# Reading the interface of a minibinder for Mini-ribonuclease 3

We begin with an 81-residue helical minibinder that lays its third and fourth helices against our target, Mini-ribonuclease 3. Every structure and outcome here is a computational prediction, and none comes from an assay.

The target: MLVMVMKSENPLVMAYMGDAVYELYIREYLIKSGICKAGDLQKSSLDYVSAKSQRKHLERLEDESFLTEEEIDIVKWGRNAKGAKTKHADIVTYRLATGFEALIGKLYFEGKIERIKDIVNFIVGG

The starting design: MPLTPDQRRLLRYVRRLQAAAEAFNYDAFVDIIRELRSMPSPDALELAMLARRALRSDDPPAGAKAFFAVLREFMRERLAQ

On binder helix 3, L45, E46 and M49 cover the target's L12, A15 and Y16, while R52, R53 and R56 face an acidic patch formed by target D19, E23 and E101. Binder L50 and, on helix 4, V70 meet target Y94. Further along, binder E73 and E77 pair with target R95.

## The charged contacts of helices 3 and 4

Round 1. With R53S/R56F/F67Y/R78Q, predicted binding weakens sharply, and the binder can no longer be placed reliably. Its R53 and R56 supply salt bridges to the acidic patch that serine and phenylalanine cannot make. That is a plausible cause, though four simultaneous substitutions leave the blame unassigned.

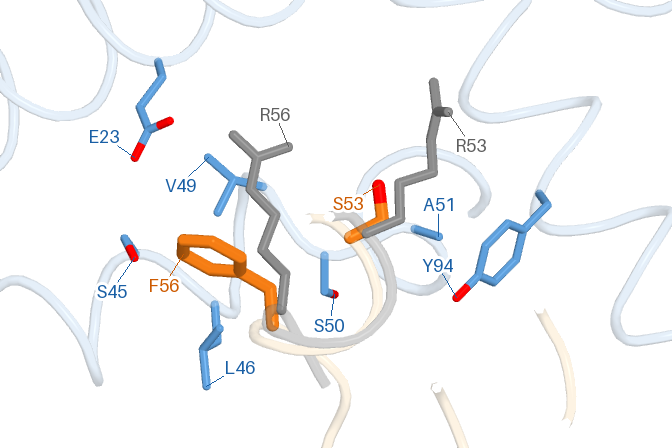
R56F and R53S, overlaid on the earlier pose near target E23, V49 and Y94, with old side chains gray, new ones orange and target residues blue. The close-ups each come from a single predicted structure, whose polar contacts are dashed; some don't hold up in repeat predictions, and the text doesn't count them.

Round 2. Variant R78W behaves, in the model, as a badly compromised binder. Binder R78 sits near target K82, so you might expect removing its charge to relieve repulsion. Yet no dependable complex emerges with tryptophan, and the contacts do not explain why.

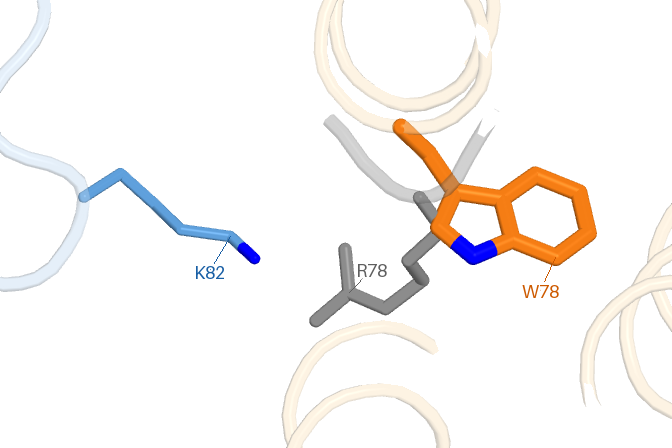
R78W beside target K82.

Round 3. When you put L50G/R56G/V70F/E73V into the binder, predicted affinity falls steeply, and its placement becomes uncertain. The side chains that pair with the acidic patch from position 56 and with target R95 from position 73 are gone, and the packing around target Y94 is altered. The glycines may also loosen helix 3.

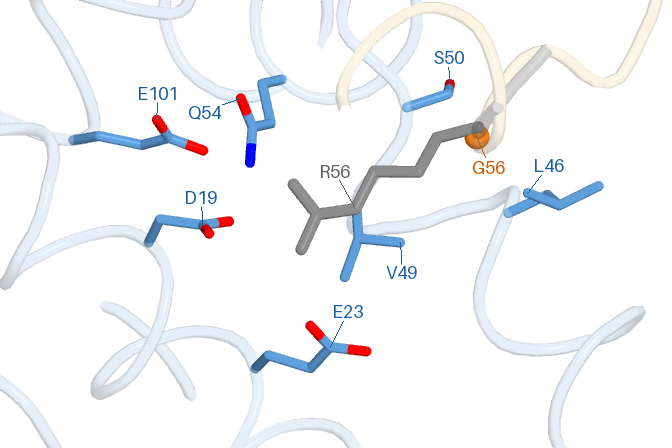
R56G, overlaid on the earlier pose, with target D19, E23 and E101.

## Where helix 4 meets the target's I91 and Y94

Round 4. V70A is likely very detrimental to binding relative to the running best, which is still the starting design. The valine rests against target I91 and Y94, whereas the alanine variant has no convincing bound arrangement. Presumably a lone methyl group is too small to fill that space.

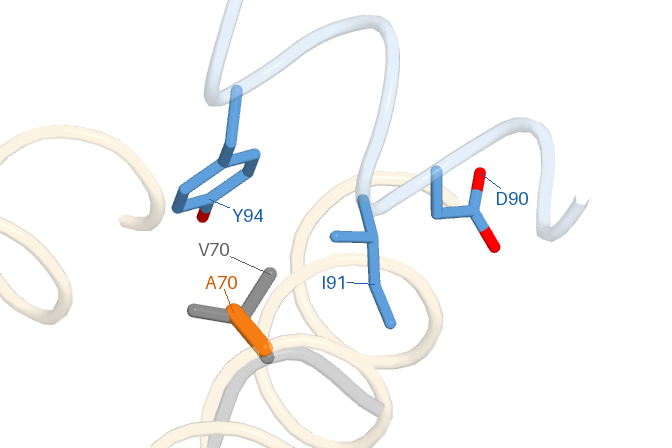
V70A, overlaid on the earlier pose, with target D90, I91 and Y94.

Round 5. The V70N variant, modelled with the target, is seemingly a stronger binder. Asparagine keeps the contacts with target I91 and Y94 and adds a hydrogen bond to the backbone of target D90. I infer that this site needs some bulk and rewards a polar tip.

The surroundings adjust too. Binder K65 gains a salt bridge to target D90, and binder A66 reaches target Y94. Meanwhile binder A54 loses its backbone hydrogen bond to that tyrosine, and binder R56 lets go of target S50 and E101. We carry V70N forward as the running best.

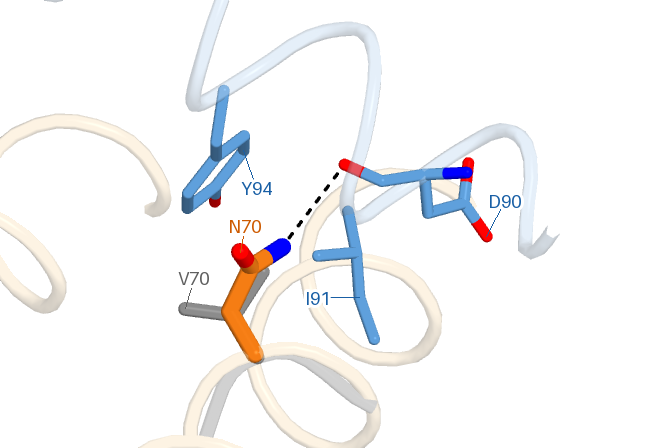
V70N with target D90, I91 and Y94.

## The binder's arginines and their neighbours

Round 6. R53K probably makes no difference to predicted binding. In the running best, the arginine lies against target Y94 and A97, hydrogen-bonds to target Q54 and T98, and pairs with target E101. Lysine keeps only the tyrosine contact and the salt bridge, suggesting that a long, positive side chain is the essential feature. The running best keeps its arginine.

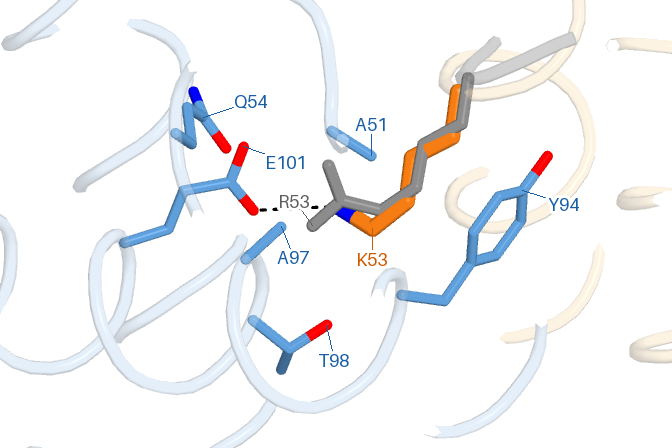
R53K among target Q54, Y94, T98 and E101.

Round 7. With R78E, computed binding weakens. The charge reversal does turn a repulsion from target K82 into a salt bridge. However, binder E77 loses its own bridge to that lysine, binder K65 parts from target D90, and binder R53 loses its hydrogen bond to target Q54. The new pair may cost more than it returns.

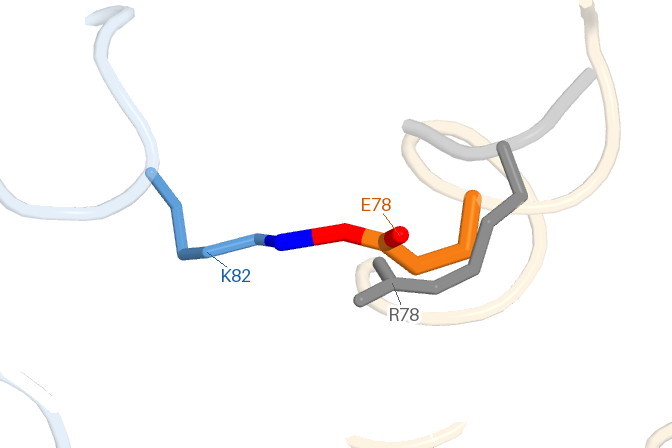
R78E beside target K82.

Round 8. Variant R56W/A66H/A69S/R76P is predicted to be a severely compromised binder, with no trustworthy docking. Tryptophan cannot reproduce the bridges from binder R56 to target D19 and E23, and proline may disrupt helix 4. The binder's alanines facing target H88, D90 and Y94 change as well, so we cannot separate the causes.

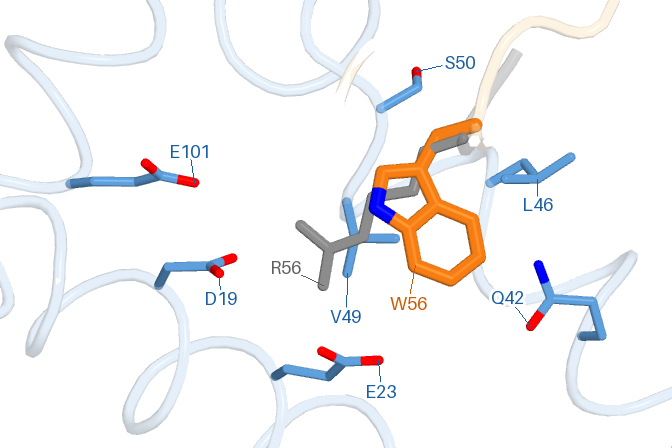
R56W, overlaid on the earlier pose, with target D19, E23 and V49.

## Around the target's Y94 and R95

Round 9. When you put L50I into the binder, expected affinity drops sharply. Leucine leans on target Y94, while the isoleucine variant yields no reliable complex. Isoleucine branches closer to the backbone, which may fit poorly among these neighbours, but the contacts do not account for so large an effect.

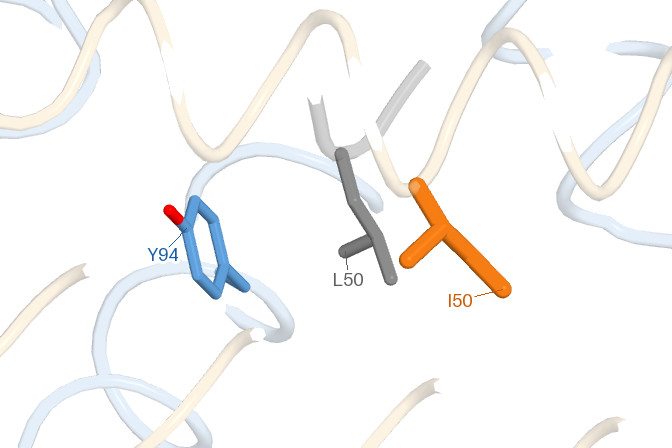
L50I beside target Y94.

Round 10. R53V/D58T/K65D/R76F is likely very detrimental to binding, and the model cannot settle on a placement. The original residues at binder positions 53, 58 and 65 form salt bridges with target E101, K52 and D90, respectively. None of the replacements can do that, and binder D65 would put one acid near another.

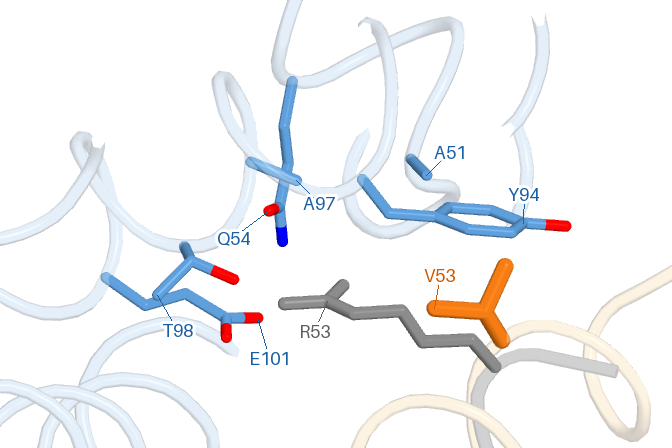
R53V among target Y94, T98 and E101.

Round 11. The E73H variant, modelled with the target, looks like a much weaker binder, with no well-defined position. The glutamate lies along target I91 and pairs with target R95. Histidine is mostly neutral and differently shaped, so this single substitution suggests that the glutamate's charge, reach or both matter here.

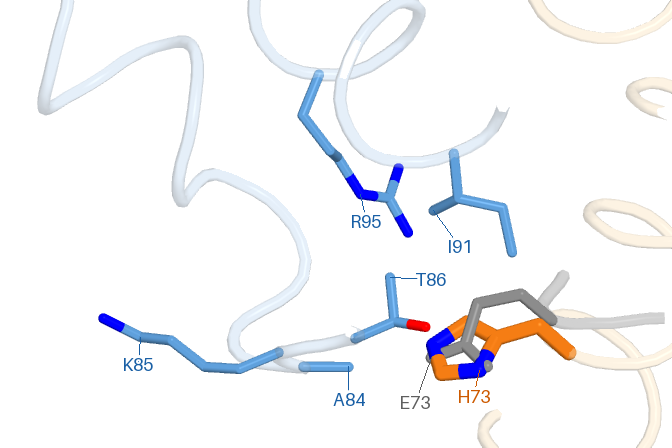
E73H near target I91 and R95.

## Along the face of helix 3

Round 12. L45W/E46W/R52S/R56L probably impairs binding severely, as no credible complex is predicted. Bulky tryptophans replace the residues touching target Y16 and L12, and the bridge from binder E46 to target K82 is forfeited. Both arginines that pair with target D19 and E23 also go. Crowding and lost charge could each contribute.

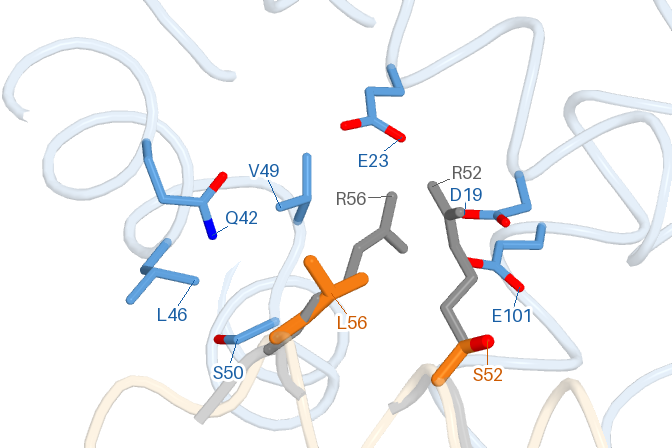
R56L and R52S, overlaid on the earlier pose, with target D19, E23 and V49.

Round 13. With L45F/R52V/R56I/A69N, predicted binding again weakens greatly, leaving the pose unresolved. The residues facing target Y16 and H88 change, but notice the theme shared with the previous round: binder positions 52 and 56 lose their charge. Covering target D19 and E23 with hydrocarbon would probably strip away water without offering a partner.

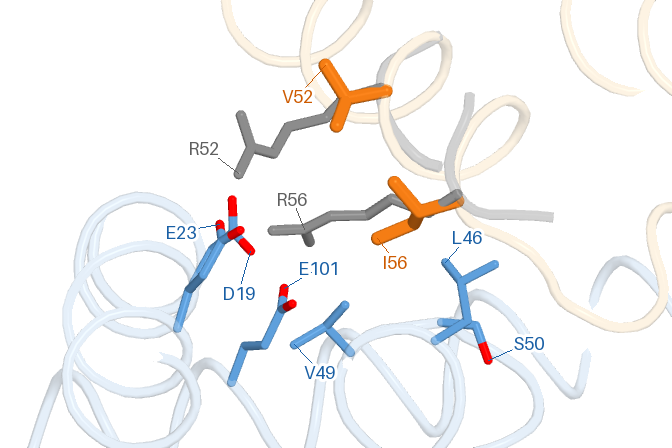
R56I and R52V, overlaid on the earlier pose, with target D19, E23 and E101.

## The edge by the target's H88

Round 14. Variant A69I behaves, in the model, as a binder roughly equivalent to the running best. Alanine touches target H88, and isoleucine extends that contact to target D90 and I91. But the bridges from binder K65 to target D90 and from binder E77 to target K82 disappear. Gains and losses may cancel, and the running best stays as it is.

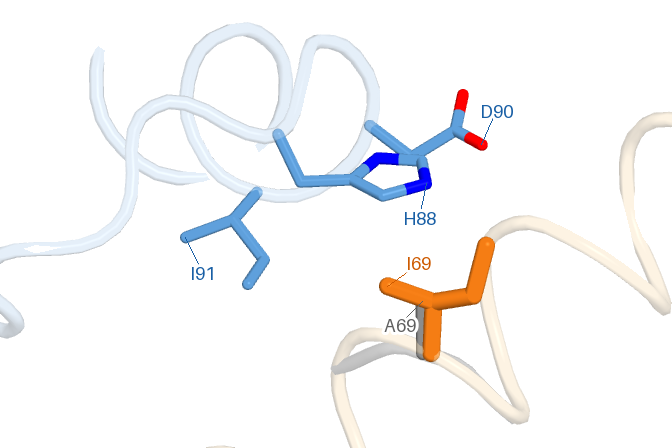
A69I with target H88, D90 and I91.

## Between the acidic patch and the target's Y94

Round 15. When you put E46H/L50Y/R52A/E73Q into the binder, computed affinity plunges, and there is no secure fit to inspect. These substitutions remove charged partners for target K82, D19, E23 and R95, and introduce a large ring next to target Y94. Any of them might be responsible.

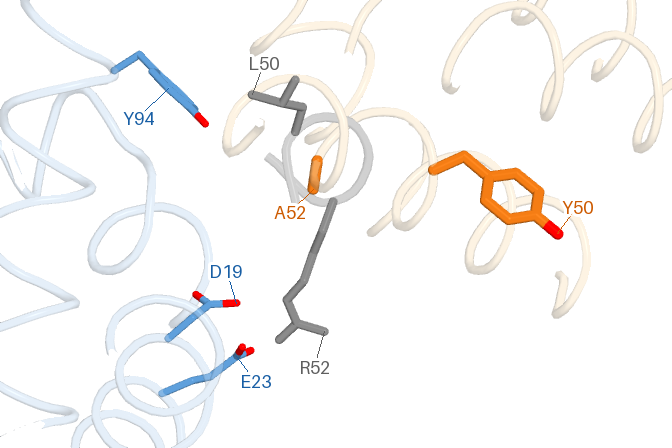
R52A and L50Y with target D19, E23 and Y94.

Round 16. L50F/R53H/S57M/R72Y is predicted to be strongly detrimental relative to the running best, with the binding geometry left in doubt. Binder S57 and R72 only graze the target, so suspicion falls more on the other positions. Phenylalanine may crowd target Y94, and histidine is a poor replacement for the arginine that reaches target E101.

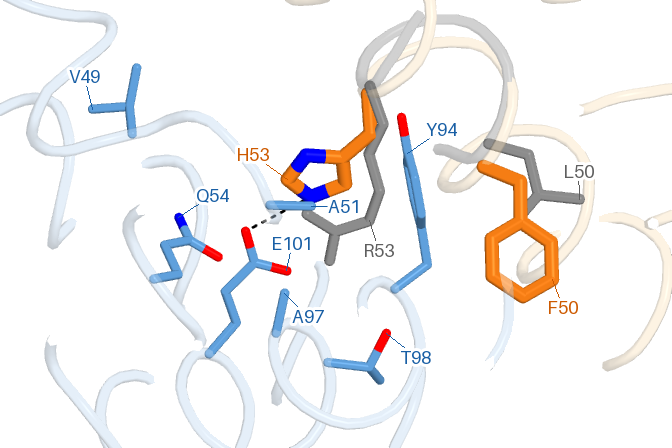
R53H and L50F among target Y94, T98 and E101.

Round 17. The L50I/R53K/R56K/A69I variant, modelled with the target, is seemingly a far stronger binder, and it becomes the running best.

Binder K56 keeps the arginine's contacts with target D19 and V49, trades target E23 for E101, and adds a hydrogen bond to the backbone of target V49. Binder K53 holds target Y94, T98 and E101, though no longer Q54 or A97. Binder I69 spreads across target H88, D90 and I91, while I50 now only brushes the target's Y94. Elsewhere, binder L45 gains contact with target L12 and V13, and binder D58 with target L46, although binder K65 loses its bridge to target D90.

Recall that L50I alone is predicted to be very harmful, and R53K and A69I each about neutral. It is tempting to credit R56K, but we never see it alone. The gain belongs to the combination, perhaps because these side chains let the helices settle differently together.

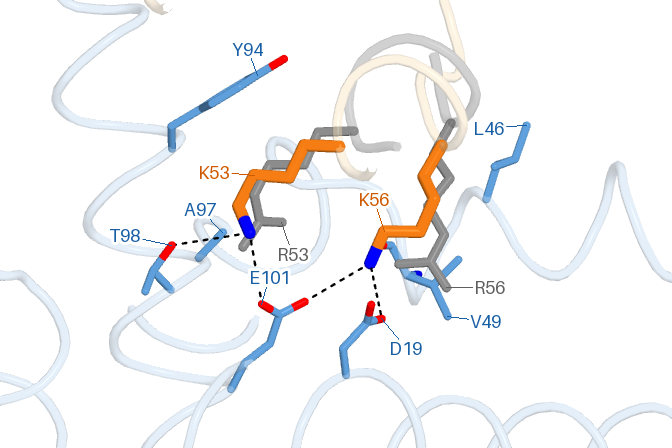
R53K and R56K with target D19, V49, Y94, T98 and E101.

Round 18. K53R/D58P/I69A/N70A probably impairs binding heavily, and the prediction offers no firm pose. Binder positions 53 and 69 revert to residues that served earlier, though among different neighbours. Proline constrains the loop beside target L46, and alanine at 70 cannot make the side-chain hydrogen bond to target D90. That echoes round 4, without isolating a cause.

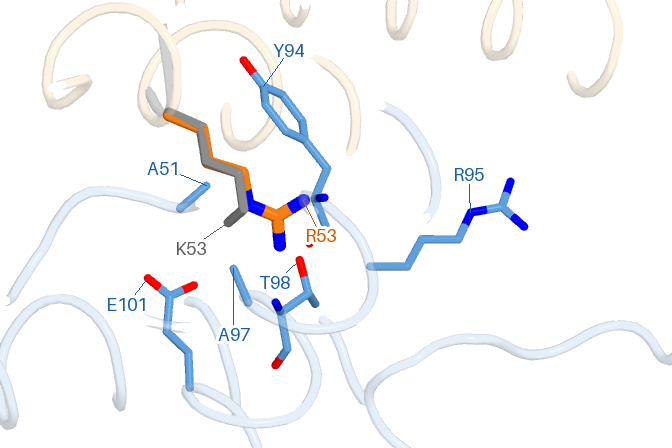
K53R, overlaid on the earlier pose, with target Y94, T98 and E101.

## The whole interface

The best design overall comes from round 17. It carries L50I/R53K/R56K/A69I/V70N, has a confidently modelled interface, and is predicted to bind far better than the start.

Its sequence: MPLTPDQRRLLRYVRRLQAAAEAFNYDAFVDIIRELRSMPSPDALELAMIARKALKSDDPPAGAKAFFINLREFMRERLAQ

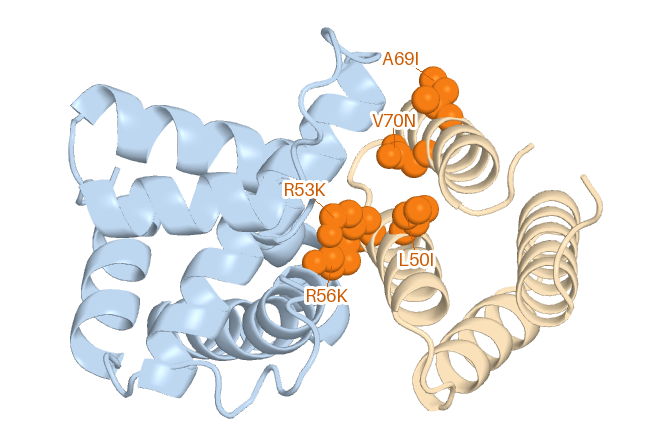
The final complex, with the target pale blue, the binder pale orange and the side chains that differ from the start as orange spheres.

So what does this target want? On helix 3, the predictions favor long, positive side chains at binder positions 52, 53 and 56, facing target D19, E23 and E101, with arginine, lysine and lysine the best set seen. Hydrophobic L45 and M49 on the binder cover the surface around target L12 and Y16, though neither is tested alone.

On helix 4, they favor asparagine at binder position 70, which fits against target I91 and Y94 while bonding to the backbone of target D90. They also favor glutamate at 73, which in the final design joins binder E77 in pairing with target K87 and R95. Binder position 69 has room for isoleucine.

The predictions argue against removing the positive charges from that face of helix 3, shrinking position 70 to alanine, or replacing binder R78 merely because it sits near a like charge. Treat position 50 with care, too: isoleucine is favored there only in company, so judge such a substitution together with its neighbours.